Minibinder substitutions against flavodoxin

The target was flavodoxin.

Target sequence: MNKPLVAYFSASGTTAKAAAVLAQATKADIYEIVPETPYTPADLDWTDRSSRTTKEKNDPSFRPAIGSKSLDVSPYDTIYLGFPIWWYTAPSIIKTFLESHDFSGKTIVLFATSGGSGLGSTAKDLQPSCPGATIKSGKLLNGRQTVESATKWLNSFK

Starting binder sequence: MSYIERKMEELKKEKDEKKRLKIFDEILDEILKIKDKRERYRYLRKLAILAAKKFGSLAGYWLKNQ

Backbone model:
């Protein structure tokens, strides 16, 4: 069994905690998708019609730059891709990540954190950014996660 | 029922993600026209609570940081 990758973007740390548990349960390598320009509280203020989150929501072609260290995805057959739910879908930086690498032939399993919304149509939304990959709408990992709860979920994929 | 309240009910019922975002923007734009700060903030909180159930992390983050 090839070692998987857990790749994630986290704005407030909640997704980072879920990703760490999942990486532990799968013995995966872990990779943080870090924006070149970090999001500030003002950037996330949806009540400001000129905020960065509002501008990004209204421009579906926008691709925030990644500032993280370069990644070689070629060793991985399975990628667990995690993010907070923003505006019913993945943050645009997830599309930057997918478009920066060749995921053809690989399986991408989504996981997300949210205030209560699910993954919805996110897999469909992301598919154009990773042609040839198989995207699965994995799981909403809200609340406290443990290695035991993550392992139980992963076993249900069999 | 006021216009804002009718649009919030419409948002609760709408299943299509693109239409929900459009209705959300319409509600927010109307709330932002309210000159009275207390009334405007009351509606922003109502929208944030509704949006947390539907839009995930951004609305919840805003509520936490008020």
């Amino acid at each position: 069994m090839n070692k998987p990758l857990v790749a994630y973007f986290s704005a407030s740390g909640t997704t980072a905690k879920a990703a760490a548990v999942l990486a532990q349960a799968t013995k995966a390598d872990i990779y943080e998708i870090v924006p070149e320009t970090p999001y500030t509280p003002a950037d996330l203020d949806w009540t400001d019609r000129s905020s960065r989150t509002t501008k990004e929501k209204n421009d579906p072609s926008f691709r925030p730059a990644i500032g993280s260290k370069s990644l070689d995805v070629s060793p991985y057959d399975t990628i667990y891709l995690g993010f907070p739910i923003w505006w019913y879908t993945a943050p645009s930086i997830i599309k930057t990540f997918l478009e920066s690498h060749d995921f053809s032939g690989k399986t991408i399993v989504l996981f997300a954190t949210s205030g209560g919304s699910g993954l919805g149509s996110t897999a469909k939304d992301l598919q154009p950014s990773c042609p040839g990959a198989t995207i699965k709408s994995g799981k909403l990992l809200n609340g406290r996660q443990t290695v035991e709860s993550a392992t139980k979920w992963l076993n249900s994929f069999k | 029922m006021s216009y804002i309240e009718r649009k919030m009910e419409e948002l609760k019922k709408e299943k299509d993600e693109k239409k929900r975002l459009k209705i959300f923007d319409e509600i927010l734009d109307e709330i932002l026209k309210i000159k009275d700060k207390r009334e405007r903030y009351r509606y922003l909180r109502k929208l944030a609570i509704l949006a947390a159930k539907k839009f995930g992390s951004l609305a919840g983050y805003w509520l936490k940081n008020q």

Binding was never measured; every structure and effect described here was computed.

The first variant was D25P. Binder D25, in helix 2, formed salt bridges with target R49 and K57. Relative to the incumbent, at this point the starting design, D25P made a far poorer predicted binder. No reliable complex emerged. Proline removes the negative charge and cannot donate a helical backbone hydrogen bond, so either the lost pairing or a distorted helix could have been responsible.

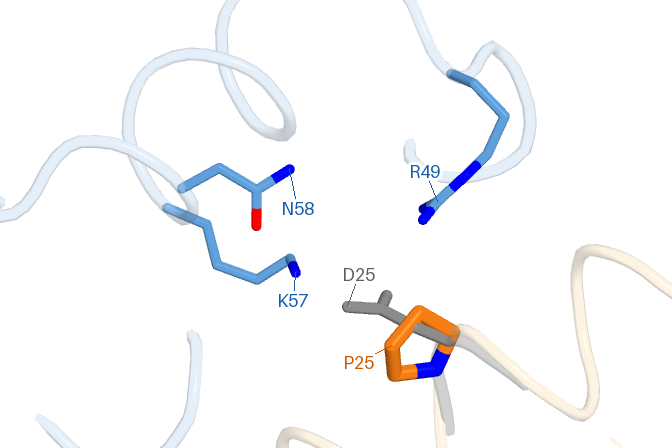
D25P overlaid on the earlier pose near target R49, K57 and N58, with the old side chain gray, the new one orange and target residues blue. Here and below, any dashes link polar atoms that lie close in one sampled model; the discussion ignores those that don't recur across predictions.

L32I altered a helix 2 leucine that rested against target R49. Set against the incumbent, its predicted binding was far inferior, and its placement was uncertain. Isoleucine is just as hydrophobic but branches closer to the backbone, which may have suited the helix or the arginine's aliphatic stem less well.

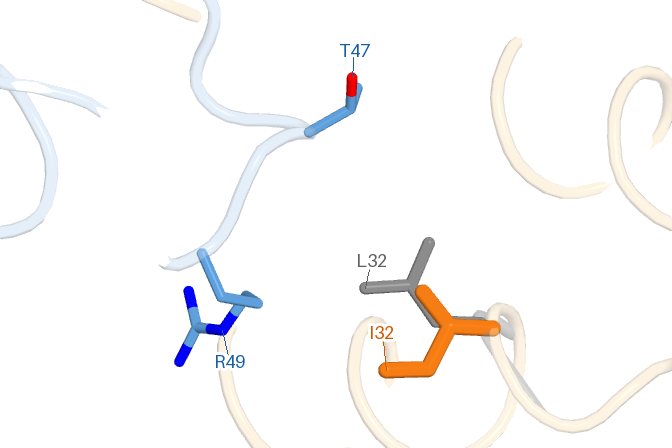
L32I overlaid on the earlier pose, with target T47 and R49.

E17D+L28Q changed two helix 2 residues: E17 lay against target Y88, and L28 against target W46, T47 and R49. Given this pair, the binder was expected to bind much worse, and it could not be docked with confidence. A polar amide beside the target tryptophan was a plausible cost, but the shorter acid at position 17 could also have contributed.

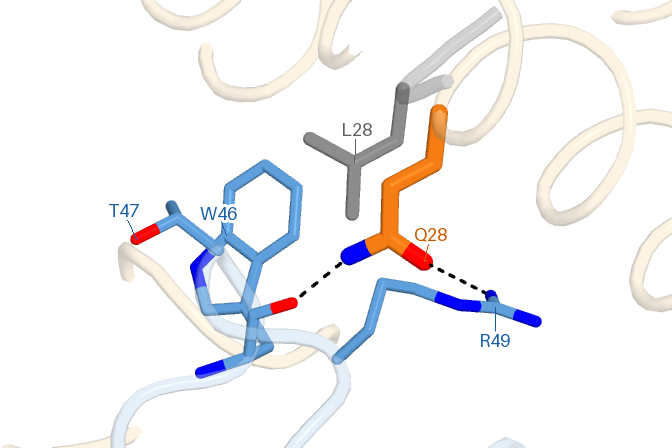
L28Q with target W46, T47 and R49.

In R20M+D29A+L47V, binder R20 had no consistent target contact, D29 formed a salt bridge with target R49, and L47 in helix 3 met target W46. In silico, affinity declined sharply from the incumbent's, leaving no trustworthy pose. Alanine cannot pair with arginine and valine has less reach than leucine, though the effects could not be separated.

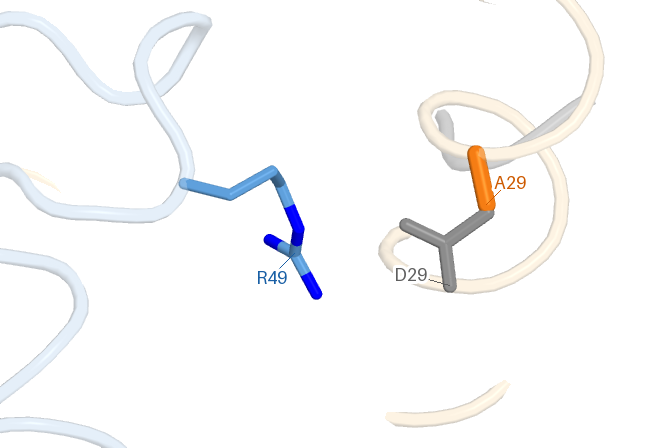
D29A overlaid on the earlier pose, with target R49.

W62R replaced a helix 4 tryptophan that lay against target W46 and T47. It made the binder a much poorer predicted partner than the incumbent, with no settled binding mode. Arginine probably could not replace the broad ring surface, and it brought positive charge toward a region already holding target R49 and K57.

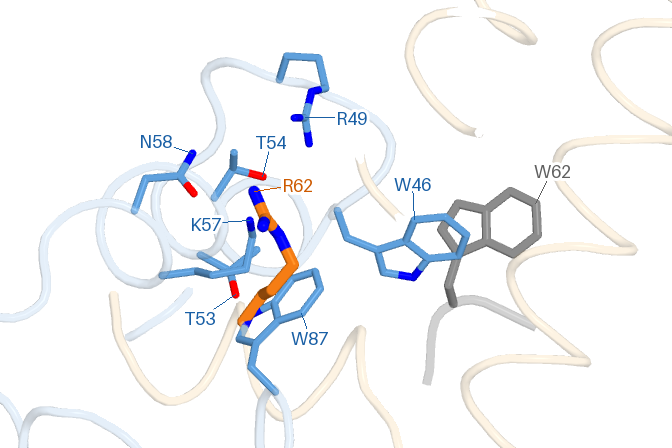
W62R overlaid on the earlier pose, with target W46, R49, T53, T54, K57, N58 and W87.

E17N returned to the binder glutamate that touched target Y88. Compared with the incumbent, its computed binding was superior, and it was carried forward. N17 still lay against the tyrosine, while binder S57 gained a hydrogen bond to the backbone of target I85. A short, neutral amide may have sat more comfortably beside the ring than an acid, allowing a small adjustment across the interface.

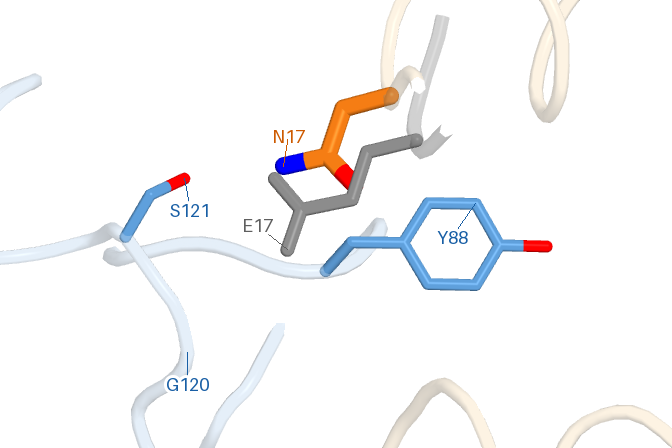
E17N with target Y88, G120 and S121.

R20I+A52Y+A59M came next. In the new incumbent, binder R20 touched target Y88, A52 in helix 3 made a backbone hydrogen bond with target G116, and A59 in helix 4 only grazed target W46. With these substitutions the binder was predicted to bind better, and this variant became the incumbent.

Y52 lay over target G115 and G116, M59 reached target W46 and W87, and I20 had no steady partner. Binder L47 loosened from target W46, and hydrogen bonds from binder F55 to target Y88 and from binder S57 to target I85 were lost. Glycines leave backbone exposed for a flat ring to cover, and flexible methionine fits well against tryptophans. The added packing may have outweighed the losses, although no substitution was tested alone.

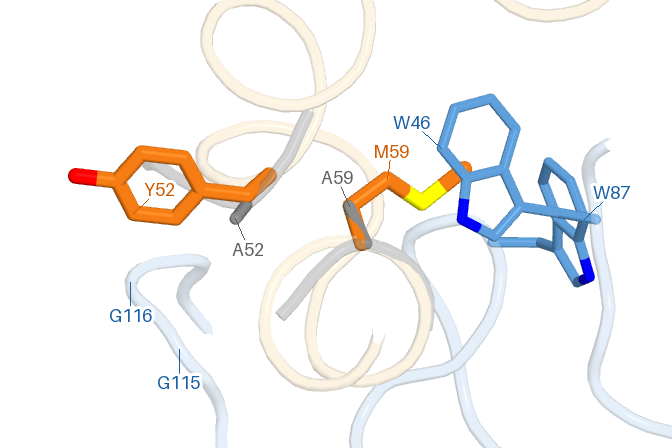
A52Y and A59M with target W46, W87, G115 and G116.

L21Y+Y52L involved binder L21, which sat against target W87 and Y88 from helix 2, and the tyrosine covering target G115 and G116. In silico, affinity fell far below the incumbent's. The binder shifted, neither new residue held a target contact, and binder N17 left target Y88. Tyrosine may have been too bulky at position 21, or leucine poorly shaped for the glycine loop.

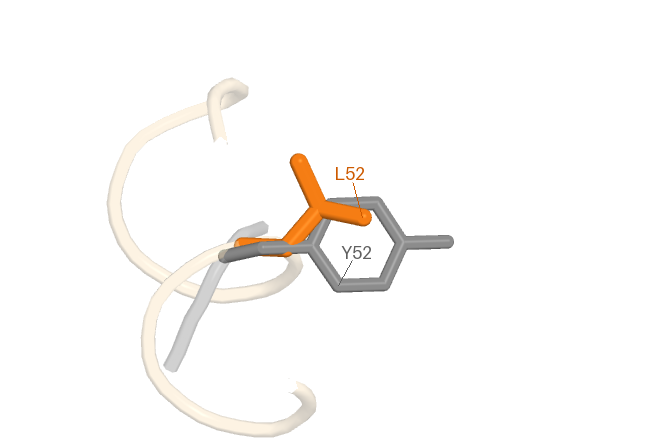
Y52L, with the old binder overlaid on the new pose and no target residue near enough to draw.

L47G+K54I+F55L fell within helix 3. Binder L47 brushed target W46, K54 brushed target Y88 and S117, and F55 lay against target W87 and Y88, with a backbone hydrogen bond to the former. Relative to the incumbent, the combination gave a far poorer predicted binder with no dependable pose. Glycine may have destabilized the helix, and aromatic packing was given up too, but the cause remained unresolved.

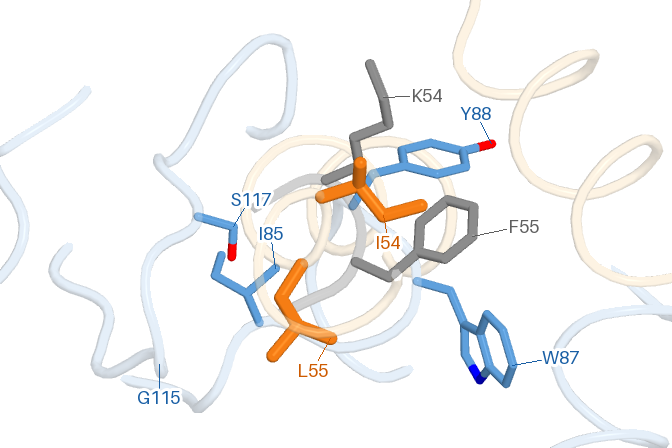
F55L and K54I overlaid on the earlier pose, with target I85, W87, Y88, G115 and S117.

S57Q changed the serine at the start of helix 4, which hydrogen-bonded to the backbones of target I85 and T113. Against the incumbent, its modelled binding was far inferior, and no convincing complex formed. Glutamine may have been unable to reproduce the hydroxyl's hydrogen-bond geometry in these surroundings.

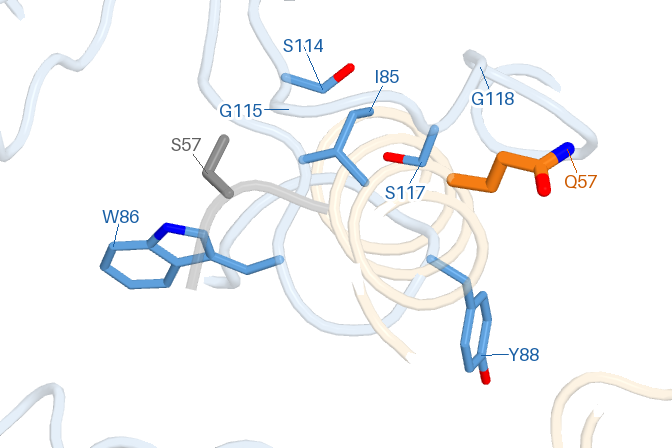
S57Q overlaid on the earlier pose, with target I85, W86, Y88, S114, G115, S117 and G118.

F55G+S57E+M59T changed that same serine along with binder F55, which contacted target W87 and Y88, and M59, which contacted target W46 and W87. With all three, the binder was expected to bind about as well as before, and the incumbent stayed.

E57 kept the backbone bond to target I85, lay against target P84, T113 and S114, and hydrogen-bonded to the S114 backbone. G55 made only glancing contacts, and T59 retained just target W46. Binder N17, I20 and A51 gained interactions with target Y88, while binder D25 and Y52 lost packing on target R49 and G116, respectively. Removing the phenyl ring may have let the binder resettle around a longer residue at 57. Neither F55 nor S57 was therefore indispensable in every context.

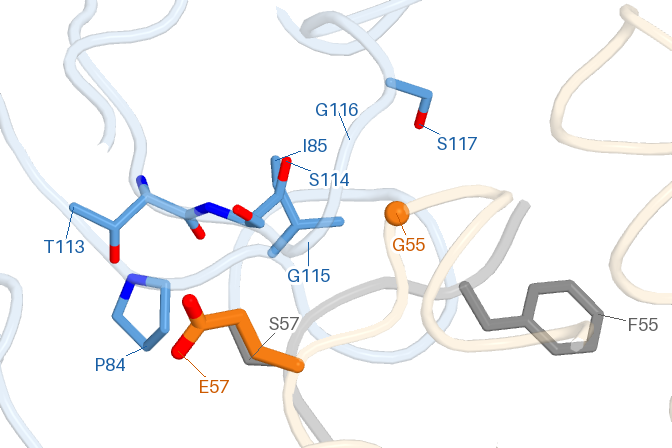
S57E and F55G with target P84, I85, T113, S114, G115, G116 and S117.

Y52P replaced the binder ring lying on target G115 and G116. In silico, affinity dropped steeply relative to the incumbent, and the binder's position was poorly defined. Since alanine had been workable here, disruption of helix 3 by proline seemed a likelier explanation than loss of the ring alone.

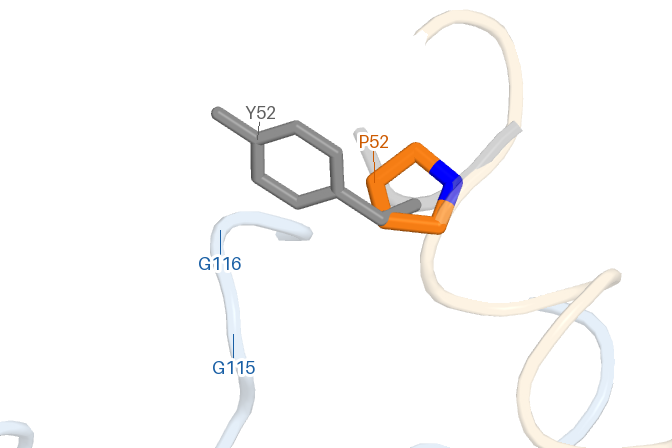
Y52P overlaid on the earlier pose, with target G115 and G116.

K53L+K54M+L58F altered two lysines at the end of helix 3 and a leucine in helix 4. Binder K53 skimmed target G116, S117 and G118, K54 skimmed target Y88 and S117, and L58 nestled against target L44, W86 and W87. The result was a much poorer predicted binder than the incumbent, without a credible pose. Phenylalanine may have crowded the leucine's site, though losing the two charges could also have mattered.

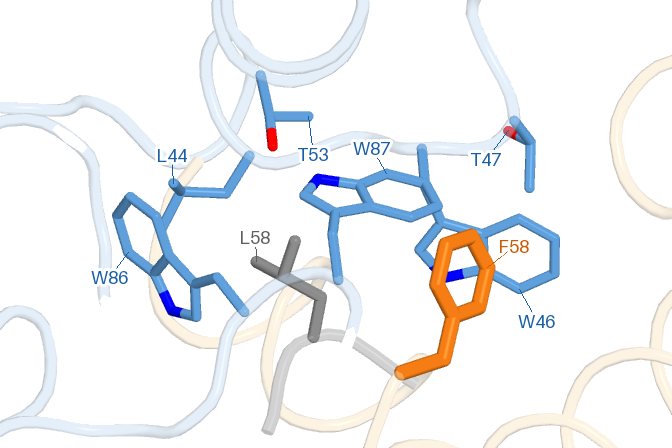
L58F overlaid on the earlier pose, with target L44, W46, T47, T53, W86 and W87.

L32F+F55A changed the binder leucine beside target R49 and the phenylalanine on target W87 and Y88. Measured against the incumbent in the model, its binding was far inferior, and no pose could be trusted. Position 32 had already proved sensitive to shape, and A55 may have left a gap without the compensating changes that accompanied G55.

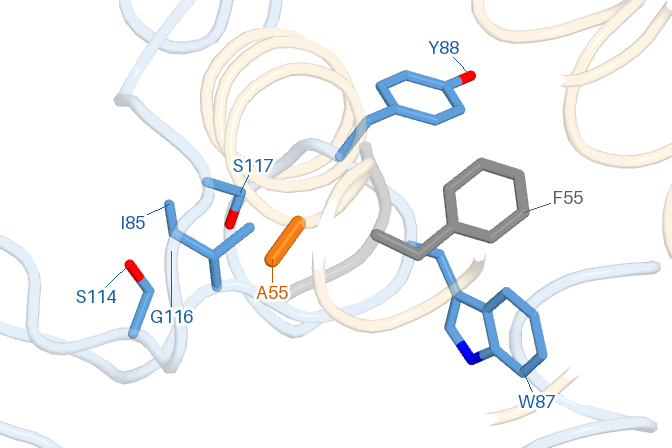
F55A overlaid on the earlier pose, with target I85, W87, Y88, S114, G116 and S117.

In L21W+D25Y+W62L, binder L21 had contacted target W87 and Y88, D25 had paired with target R49 and K57, and W62 had covered target W46 and T47. A binder given these substitutions was expected to bind much worse than the incumbent. Its docking was unresolved. Crowding at 21, lost charge at 25 and reduced surface at 62 were all plausible causes.

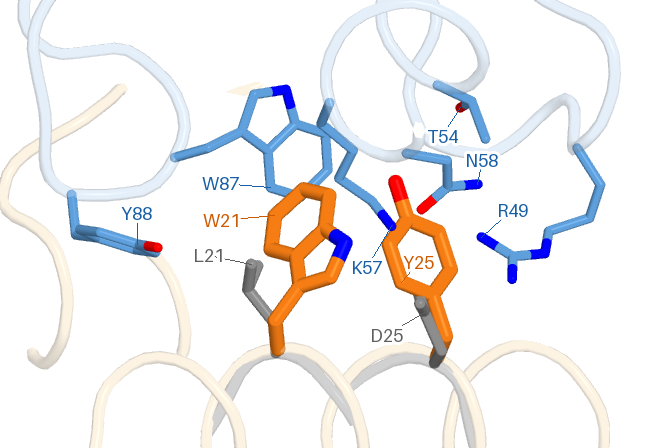
L21W and D25Y overlaid on the earlier pose, with target R49, T54, K57, N58, W87 and Y88.

K53V replaced a binder lysine that only lightly touched target G116, S117 and G118. In silico, affinity declined greatly from the incumbent's, with no reliable placement. Such slight contacts did not explain the result; valine's weak preference for helices may have played a part.

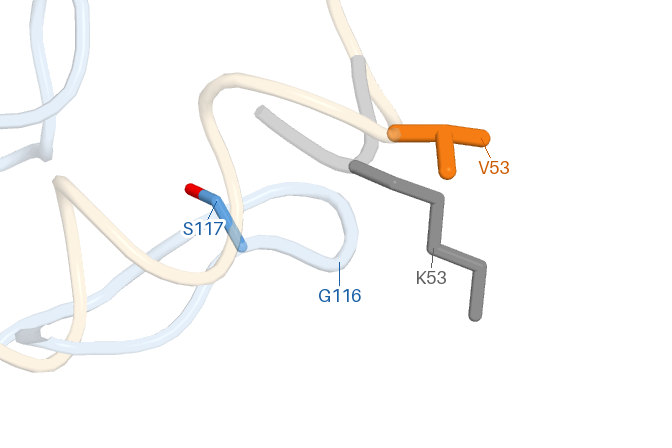
K53V overlaid on the earlier pose, with target G116 and S117.

A48Q+F55Y+M59L changed three binder residues facing aromatic rings: A48 touched target W46, F55 target W87 and Y88, and M59 target W46 and W87. Relative to the incumbent, they made a far poorer predicted binder.

Q48 still met target W46, and L59 kept both tryptophans while adding a backbone hydrogen bond to W46. Y55, however, retained only target Y88. Binder Y61 gained contact with target L44, but binder D25 and Y52 lost packing on target R49 and G116, respectively. Position 55's separation from target W87 may have hurt, yet G55 had lost that contact without penalty, so the contacts did not fully explain the decline.

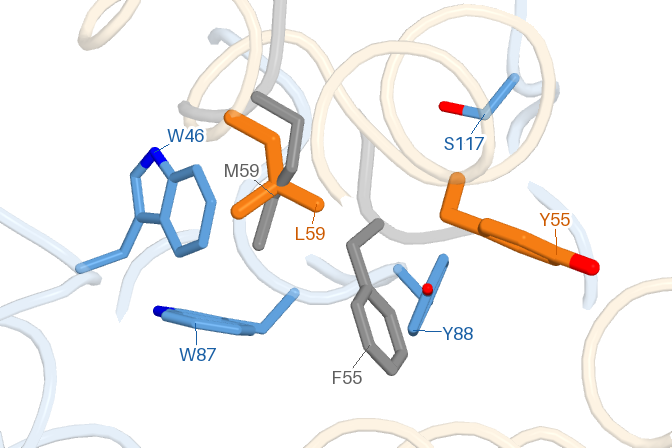
F55Y and M59L with target W46, W87, Y88 and S117.

A48F+L58F enlarged the binder alanine against target W46 and the leucine against target L44, W86 and W87. Set beside the incumbent, its predicted binding was far inferior, and the complex was uncertain. Both variants containing F58 had now fared badly, consistent with limited room around the tryptophans, although neither isolated it.

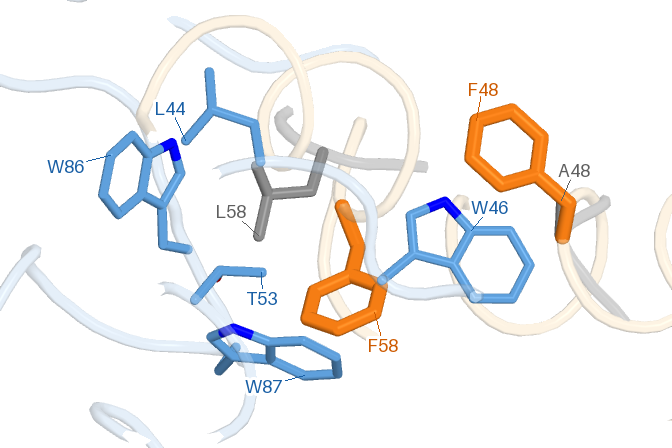
L58F and A48F overlaid on the earlier pose, with target L44, W46, T53, W86 and W87.

I20R+L44K restored the binder's original arginine in place of an isoleucine with no steady target contact, and changed binder L44, which lay in helix 3 against target W46 and T47. Given both, the binder was predicted to bind better, and the variant became the incumbent.

K44 touched only target T47, and R20 had no lasting contact. Binder L47 returned to target W46, F55 regained its backbone bond with target Y88, and S57 exchanged its hydrogen bond to the target T113 backbone for one to I85. Charged residues may have suited these peripheral positions and let the central contacts settle, though their separate contributions were unknown.

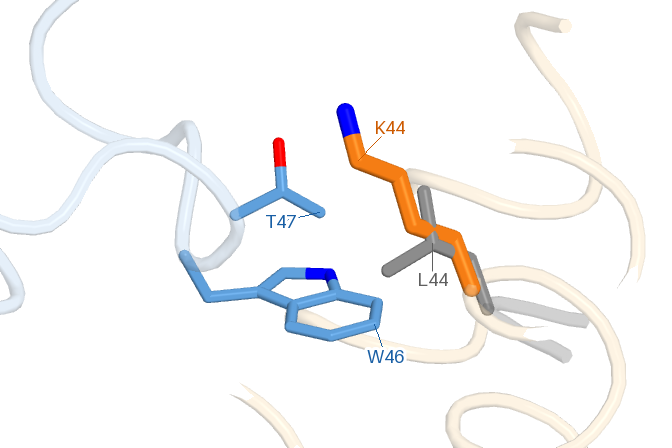
L44K with target W46 and T47.

This was the best design overall. It differed from the start by E17N+L44K+A52Y+A59M, was predicted to bind far better, and had a confidently modelled interface.

Final binder sequence: MSYIERKMEELKKEKDNKKRLKIFDEILDEILKIKDKRERYRYKRKLAILAYKKFGSLMGYWLKNQ

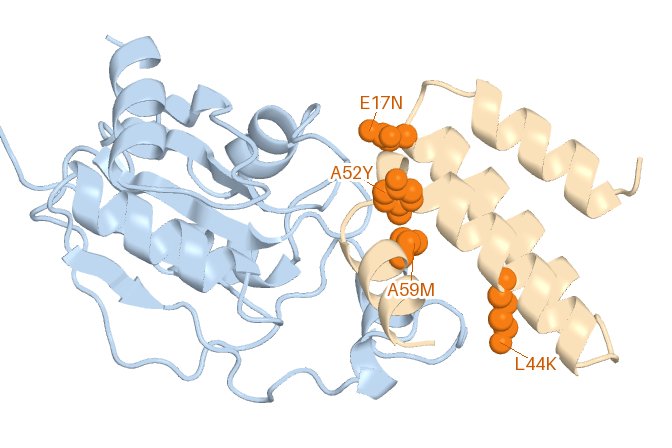
The whole final complex, with the target pale blue, the binder pale orange and side chains that differ from the start shown as orange spheres.

The predictions favored close hydrophobic packing around target W46, W86, W87 and Y88, supplied by binder L21, F24, L28, L47, A48, F55, L58, M59 and W62. They also favored acids at binder positions 25 and 29 facing target R49, with D25 reaching target K57, leucine at 32 beside that arginine, and neutral asparagine at 17 beside target Y88. Binder F55, G56 and S57 provided hydrogen bonds to the target loops around I85 and S117, with serine the preferred choice at 57 unless neighboring residues changed too. Binder Y52 and K44 each arrived in an improved variant, but neither was isolated, and Y52 was not among the final steady contacts.

The predictions argued against proline within the binder's helices, branching near the backbone at 32 or 53, and arginine at 62. Less certainly, because the substitutions came in groups, they disfavored large aromatic residues at binder positions 21, 48 and 58, where the target's rings appeared to leave little spare room.